# Shaping a nanobody against a CDGSH iron-binding domain

A leucine sits on a strand in the middle of this site, with lysines to one side and a short helix bearing histidine, threonine and arginine to the other. The target is an iron-binding zinc finger CDGSH type domain-containing protein from Actinomycetes, and the binder is a nanobody. All structures here are predicted, and every effect on binding is a computed judgement of the interface, not a measurement.

Target: MSEQPEAAVVIKVVDNGPYQVKGPVRVVDHDNNAFDLGPGRTQLLCRCGRSARKPFCDGSHTRTGFAATDRATKPDSDDSAT

Starting nanobody: QVQLVESGGGLVQAGGSLRLSCAASGRISSIFMMGWFRQAPGKEREFVAVVLWSDGRTDYAHSVKGRFTISRDNAKNTVYLQMNSLKPEDTAVYYCAVEAFDYDDDFRAYWGQGTQVTVSS

A model of the two together, with the target as the first chain:
Amino acid sequence: MSEQPEAAVVIKVVDNGPYQVKGPVRVVDHDNNAFDLGPGRTQLLCRCGRSARKPFCDGSHTRTGFAATDRATKPDSDDSAT
Amino acid sequence: QVQLVESGGGLVQAGGSLRLSCAASGRISSIFMMGWFRQAPGKEREFVAVVLWSDGRTDYAHSVKGRFTISRDNAKNTVYLQMNSLKPEDTAVYYCAVEAFDYDDDFRAYWGQGTQVTVSS
Repeated sequence: MSEQPEAAVVIKVVDNGPYQVKGPVRVVDHDNNAFDLGPGRTQLLCRCGRSARKPFCDGSHTRTGFAATDRATKPDSDDSAT
Repeated sequence: QVQLVESGGGLVQAGGSLRLSCAASGRISSIFMMGWFRQAPGKEREFVAVVLWSDGRTDYAHSVKGRFTISRDNAKNTVYLQMNSLKPEDTAVYYCAVEAFDYDDDFRAYWGQGTQVTVSS
């Protein structure tokens, strides 16, 4: 469980889609210049590698059929092919 | 929750046109994109077209470019697919999808139940 007093940034790994970053963040390029994030408190970052607006999601995961359903908790069965 | 209501499917002769519509309703804070997929018997579901809600940018599967046009009505949370110059290979169940933020700011995909499009030669 997370600590209540800290300002937590949460990254949700969305099935077949982007990383959703919830909370106050800055996103900077290699030279530490900040991207303009707009007024929202959530950001969608590219996970599929195909966005034309990297690092941000542009919906390309939908067009390319990107498939990923990763979970932090695994079923009790041990699948050796992971 | 979120509901997607598709309409406009049916039977049409090759070369004909159909217009699909899909309205999203329910606990949606904001829409990121809406689009259409299709699935022919014995095949995997495939992407058809999408529109980004913020700026109206569109994208299409190569097989439908120039024949299909996606559009939106922001006020009604509704997306349309105008399908022209239909071919028998366009025969499929067409599914509406929305990717949206709910009232808890969680980003999710939602799917309609599908509408049949049949193109006879």

Numbering runs sequentially along each chain, not by an antibody scheme. Each step mutates the parent, the best design so far.

## Step 1: Asp106→Ser

Q: What does Asp106→Ser do in the binder's CDR3?

A: Predicted affinity is lower. Asp106 forms a salt bridge with target Lys22, whereas the neutral serine only grazes Lys12, Gln20 and Lys22. The negative charge probably matters beside these lysines.

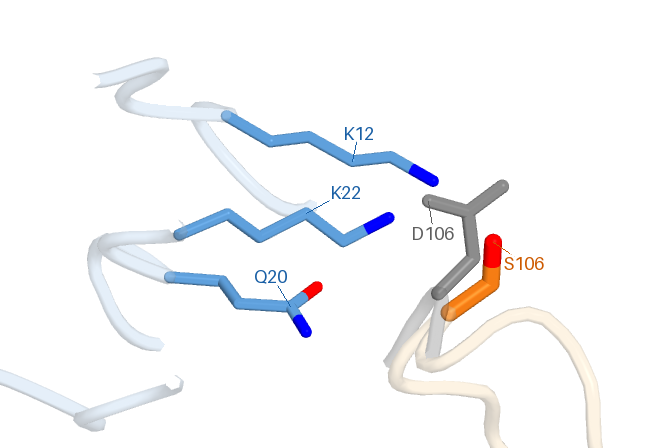
Asp106→Ser near target Lys12, Gln20 and Lys22, with the old side chain gray, the new one orange and target residues blue. These views use one predicted model apiece and draw its polar contacts as dashes; some don't hold up in repeat predictions, and the text doesn't count them.

## Step 2: Phe32→Leu + Phe101→Trp

Q: How does Phe32→Leu + Phe101→Trp, in CDR1 and CDR3, fare?

A: Computed binding goes down. Phe32 rests against target Leu44, Cys57 and Asp58, but leucine merely brushes Leu44 and Cys57. Trp101 keeps the phenylalanine's packing on Leu44, reaches Arg41 and hydrogen-bonds to Thr42. Lost packing at 32 may outweigh these gains, though the mutations cannot be separated.

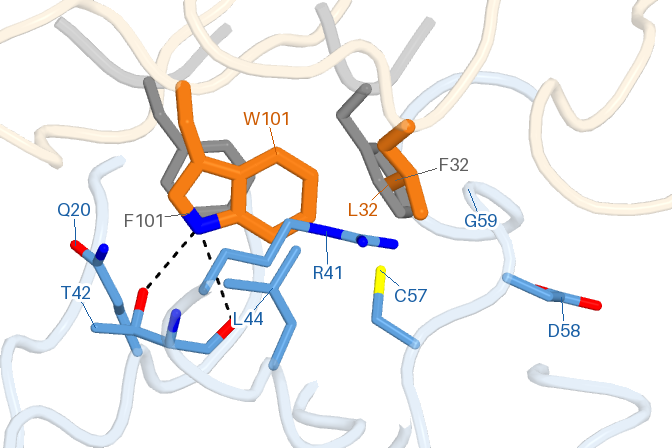
Phe32→Leu + Phe101→Trp with target Arg41, Thr42, Leu44, Cys57 and Asp58.

## Step 3: Asp106→Leu + Arg108→Glu

Q: What follows from Asp106→Leu + Arg108→Glu, both in CDR3?

A: Predicted affinity falls, and the model finds no reliable pose. Arg108 had only skimmed target Lys12, while leucine at 106 cannot form the salt bridge to Lys22. That loss is a plausible cause, consistent with step 1.

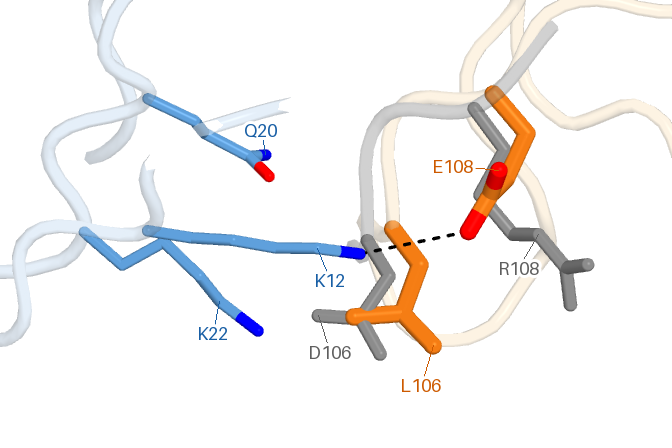
Asp106→Leu + Arg108→Glu beside target Lys12, Gln20 and Lys22.

## Step 4: Phe101→Trp + Phe107→Ile

Q: Where does Phe101→Trp + Phe107→Ile take the design?

A: Computed binding drops, and the placement is uncertain. In the parent, CDR3's Phe107 lies across target Val14, Pro18, Gln20 and Leu44, its backbone hydrogen-bonding to Lys12 and Gln20. Isoleucine may cover that surface less well, but the bulkier Trp101 could also contribute.

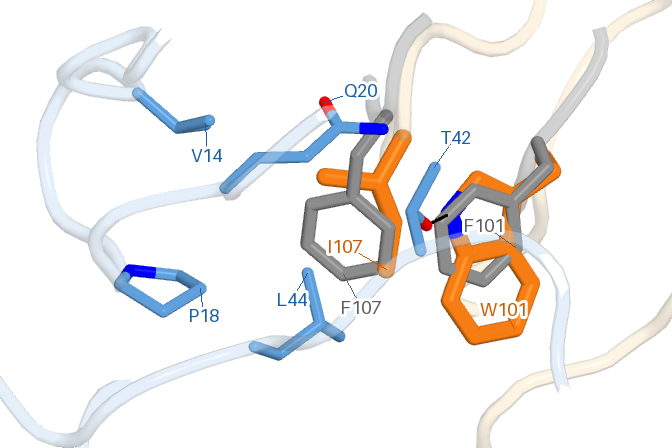
Phe101→Trp + Phe107→Ile with target Val14, Pro18, Gln20, Thr42 and Leu44.

## Step 5: Phe101→Thr + Asp106→Tyr

Q: And Phe101→Thr + Asp106→Tyr?

A: Predicted affinity is much lower, with no trustworthy pose. The pair removes both the ring against target Thr42 and Leu44 and the charge facing Lys22, so the losses may compound.

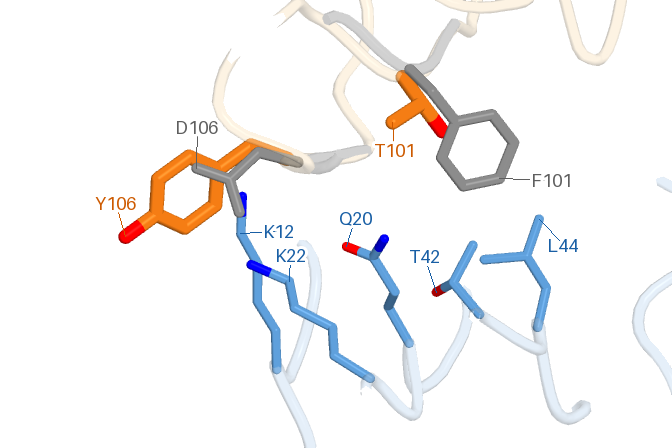
Phe101→Thr + Asp106→Tyr laid onto the parent's pose, near target Lys12, Lys22, Thr42 and Leu44.

## Step 6: Phe32→Leu + Arg108→Thr

Q: What happens with Phe32→Leu + Arg108→Thr?

A: Computed binding goes down. Leu32 meets target Cys57, Asp58 and Gly59 but leaves Leu44, and Thr108 makes no lasting contact. Binder Phe107 also loses its hold on Gln20, and a new salt bridge from binder Arg57 to target Asp58 apparently fails to compensate.

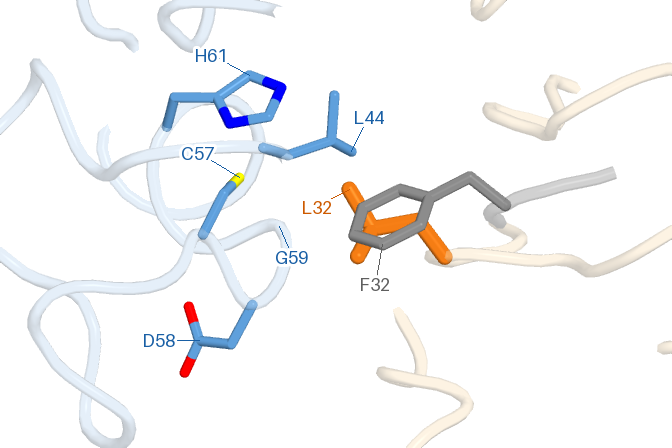
Phe32→Leu with target Leu44, Cys57, Asp58 and Gly59.

## Step 7: Met33→Leu + Phe107→Leu

Q: What comes of Met33→Leu + Phe107→Leu, in CDR1 and CDR3?

A: Predicted affinity is higher, and this becomes the parent. Leu33 only brushes target Gly59 and Thr62, where methionine packed. Leu107 keeps Pro18, Leu44 and the backbone bond to Gln20, but gives up Val14 and the bond to Lys12.

Thinner contacts do not explain a gain. New hydrogen bonds elsewhere may help, from binder Glu99 to target Thr62 and from the backbone of binder Asp104 to Lys22.

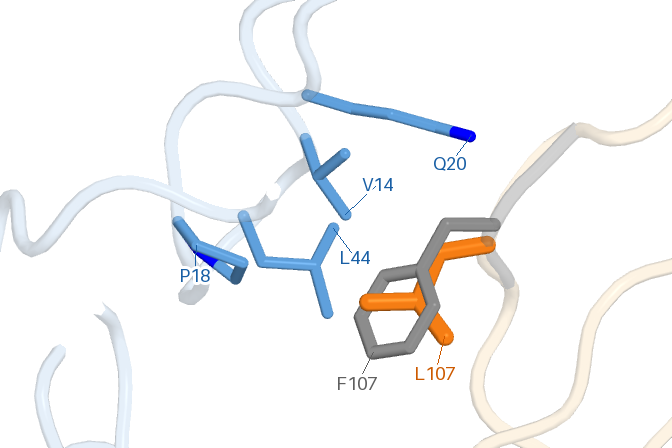
Phe107→Leu against target Val14, Pro18, Gln20 and Leu44.

## Step 8: Phe101→Leu + Asp106→Tyr

Q: How does this parent respond to Phe101→Leu + Asp106→Tyr?

A: Computed binding declines. Phe101 packs against target Gln20, Thr42 and Leu44, while leucine scarcely reaches Gln20. Tyr106 leans on Lys12 and Lys22 but cannot replace the aspartate's salt bridges to them. Either loss could be responsible.

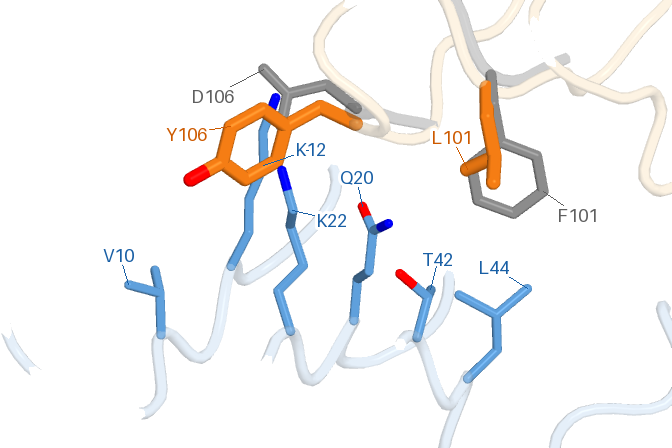
Phe101→Leu + Asp106→Tyr with target Lys12, Gln20, Lys22, Thr42 and Leu44.

## Step 9: Trp53→Phe + Glu99→Arg

Q: What about Trp53→Phe + Glu99→Arg, in CDR2 and CDR3?

A: Predicted affinity falls sharply, and no dependable pose emerges. Binder Trp53 has no consistent target contact, whereas Glu99 hydrogen-bonds to target His61 and Thr62. Swapping that acceptor for a long, positive donor is the likelier cause, though it is not tested alone.

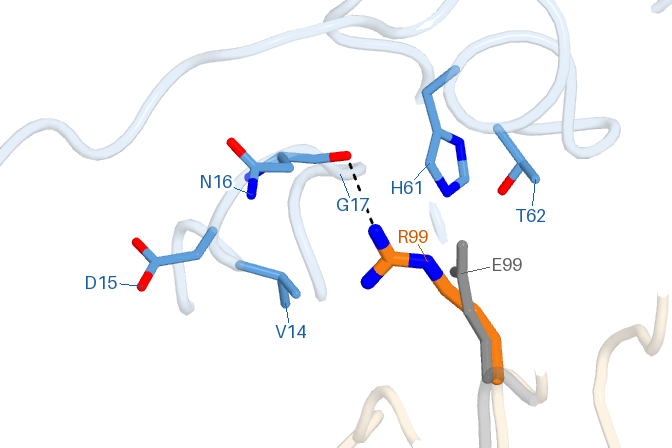
Glu99→Arg near target His61 and Thr62.

## Step 10: Arg57→Glu + Phe101→Gln

Q: What is the effect of Arg57→Glu + Phe101→Gln, in CDR2 and CDR3?

A: Computed binding goes far down. Binder Glu57 turns a like-charge encounter with target Arg53 into a salt bridge, which looks favorable. Gln101, however, trades the ring's packing on Gln20, Thr42 and Leu44 for a hydrogen bond to Thr42. Polar contacts seem a poor substitute for covering that patch.

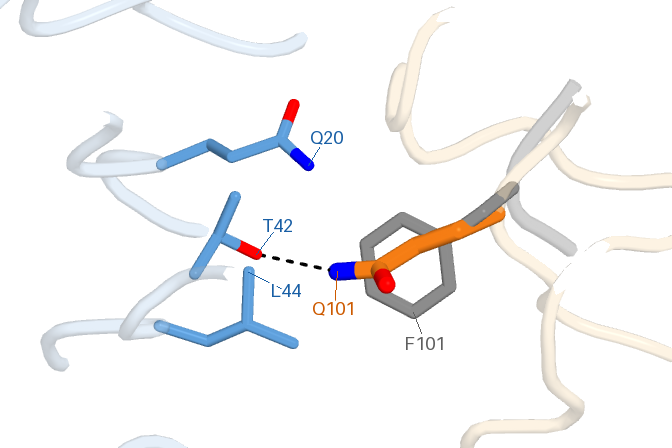
Phe101→Gln with target Gln20, Thr42 and Leu44.

## Step 11: Phe32→Asp + Asp59→Asn

Q: How does Phe32→Asp + Asp59→Asn, in CDR1 and CDR2, turn out?

A: Predicted affinity is far lower. Asp32 hardly meets target Leu44 and loses Cys57, putting a charge where a nonpolar ring sat. Asn59 still lies against target Arg63 but loses the salt bridge. This pair alone cannot apportion the cost.

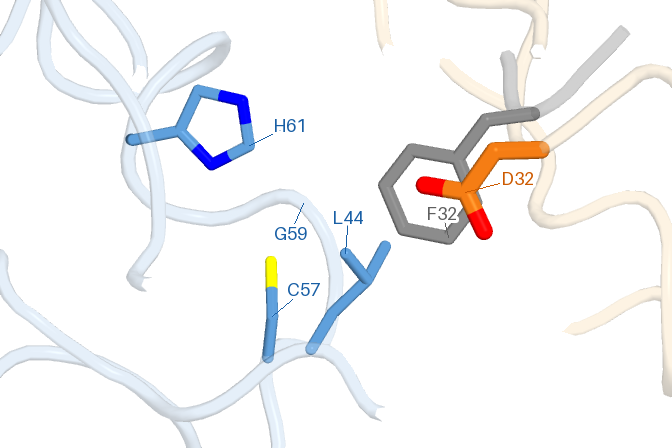
Phe32→Asp near target Leu44 and Cys57.

## Step 12: Leu107→Phe

Q: What does the reversion Leu107→Phe do?

A: Computed binding goes up, giving a new parent. The ring regains packing on target Val14 and Gln20, and the backbone bond to Lys12 returns. The broad ring seems to suit this surface better than leucine.

This design differs from the start only by Met33→Leu, so that mutation is a predicted gain by itself, although its contacts do not show why.

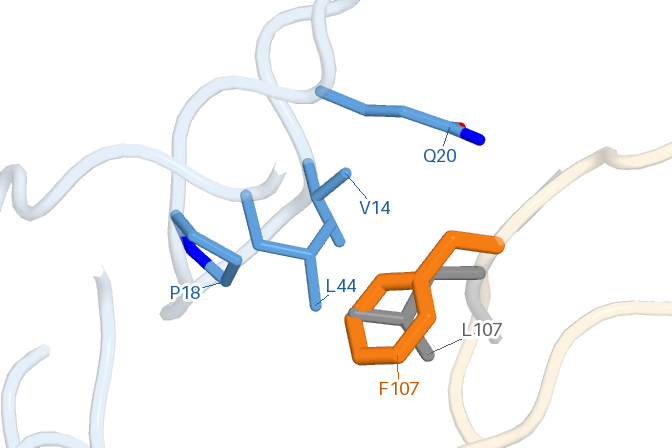
Leu107→Phe against target Val14, Pro18, Gln20 and Leu44.

## Step 13: Asp59→Phe

Q: What happens with Asp59→Phe in CDR2?

A: Predicted affinity rises, and the mutation is carried forward. The salt bridge to target Arg63 disappears, but Phe59 packs against that arginine. Binder Leu33 settles onto Thr62, while Phe47's packing and Glu99's hydrogen bond there are lost, as is Leu52's contact with Asp58.

An aromatic face can lie along an arginine's chain and flat charged group, which may be worth more than a salt bridge competing with water. It also suggests that step 11 suffered mainly from Asp32.

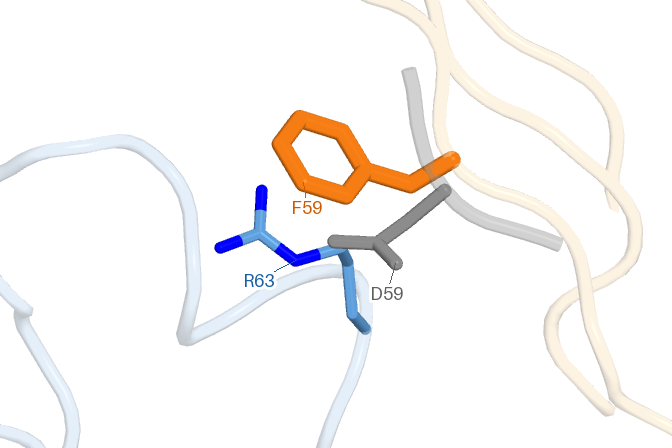
Asp59→Phe beside target Arg63.

## Step 14: Phe101→Tyr

Q: What does Phe101→Tyr change?

A: Computed binding stays about level, and the parent is retained. Tyrosine still packs on target Leu44, though no longer on Thr42. The shared ring appears to do the work, with no evident benefit from the hydroxyl.

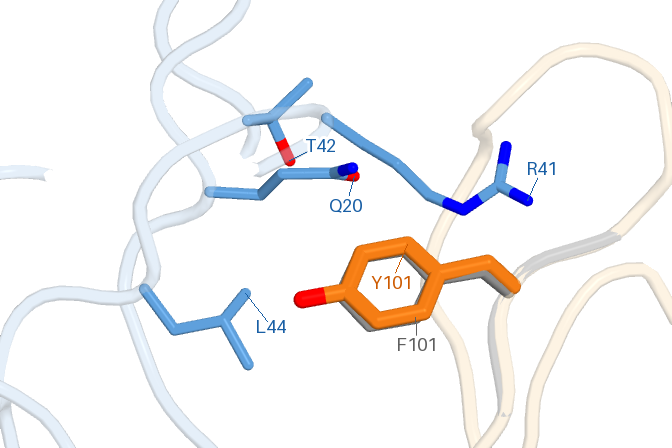
Phe101→Tyr with target Gln20, Arg41, Thr42 and Leu44.

## Step 15: Asp105→Leu

Q: How does Asp105→Leu in CDR3 compare?

A: Predicted affinity is essentially unchanged, so Asp105 stays. Both residues hydrogen-bond to target Gln20 through the backbone, which probably explains why the side chain matters little.

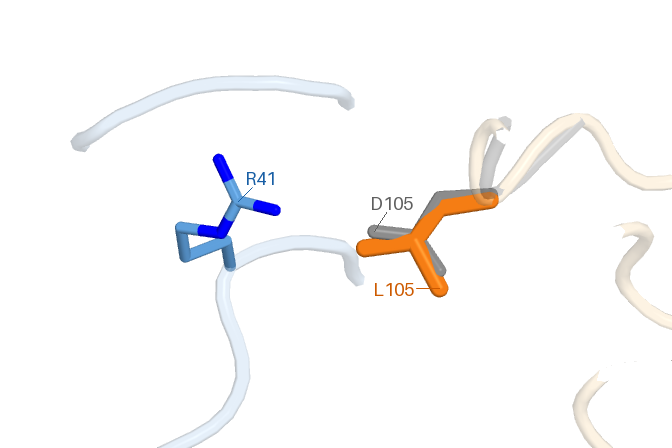
Asp105→Leu near target Arg41.

## Step 16: Phe32→Met + Phe107→Glu

Q: What results from Phe32→Met + Phe107→Glu?

A: Computed binding goes down steeply, with no convincing pose. Both rings had rested on target Leu44, and glutamate would bring a charge to the nonpolar surface around Val14 and Pro18. That mismatch is a likely cause, though Met32 may share in it.

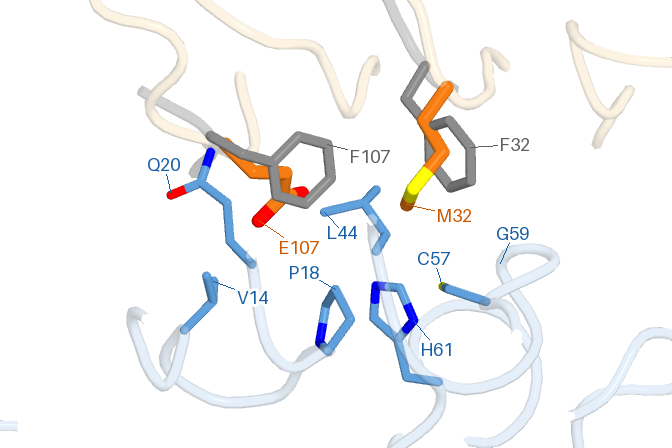
Phe32→Met + Phe107→Glu with target Val14, Pro18, Gln20, Leu44 and Cys57.

## What this target wants

The best design comes from step 13 and carries Met33→Leu + Asp59→Phe. Its predicted affinity is much higher than the start's, and its modelled interface is moderately confident.

Final nanobody: QVQLVESGGGLVQAGGSLRLSCAASGRISSIFLMGWFRQAPGKEREFVAVVLWSDGRTFYAHSVKGRFTISRDNAKNTVYLQMNSLKPEDTAVYYCAVEAFDYDDDFRAYWGQGTQVTVSS

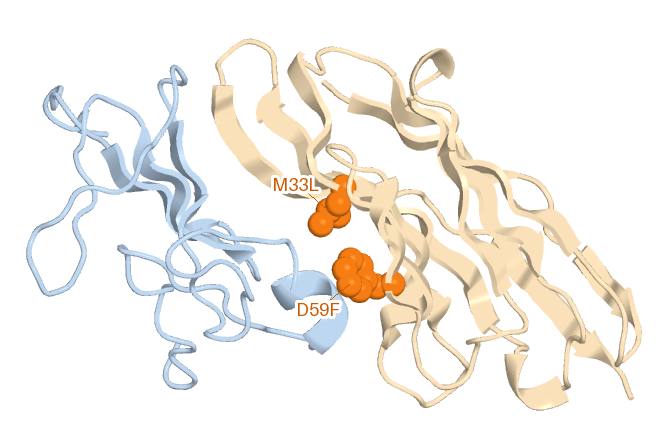
The final complex, with the target pale blue, the binder pale orange and side chains that differ from the start as orange spheres.

The predictions favor aromatic rings around target Leu44: phenylalanine at binder positions 32 and 107, and phenylalanine or tyrosine at 101. The case for Phe32 rests only on paired mutations. On the target's helix, they favor binder Leu33 against Thr62 and Phe59 against Arg63, with framework Phe37 and Phe47 packing alongside.

Among polar contacts, they favor Asp106 facing target Lys12 and Lys22 and, less certainly, Glu99 bonded to His61. Position 105 contributes through its backbone and tolerates leucine.

The changes to avoid, on these predictions, are small or charged replacements for the central rings, loss of the charge at 106, and probably a charge reversal at 99.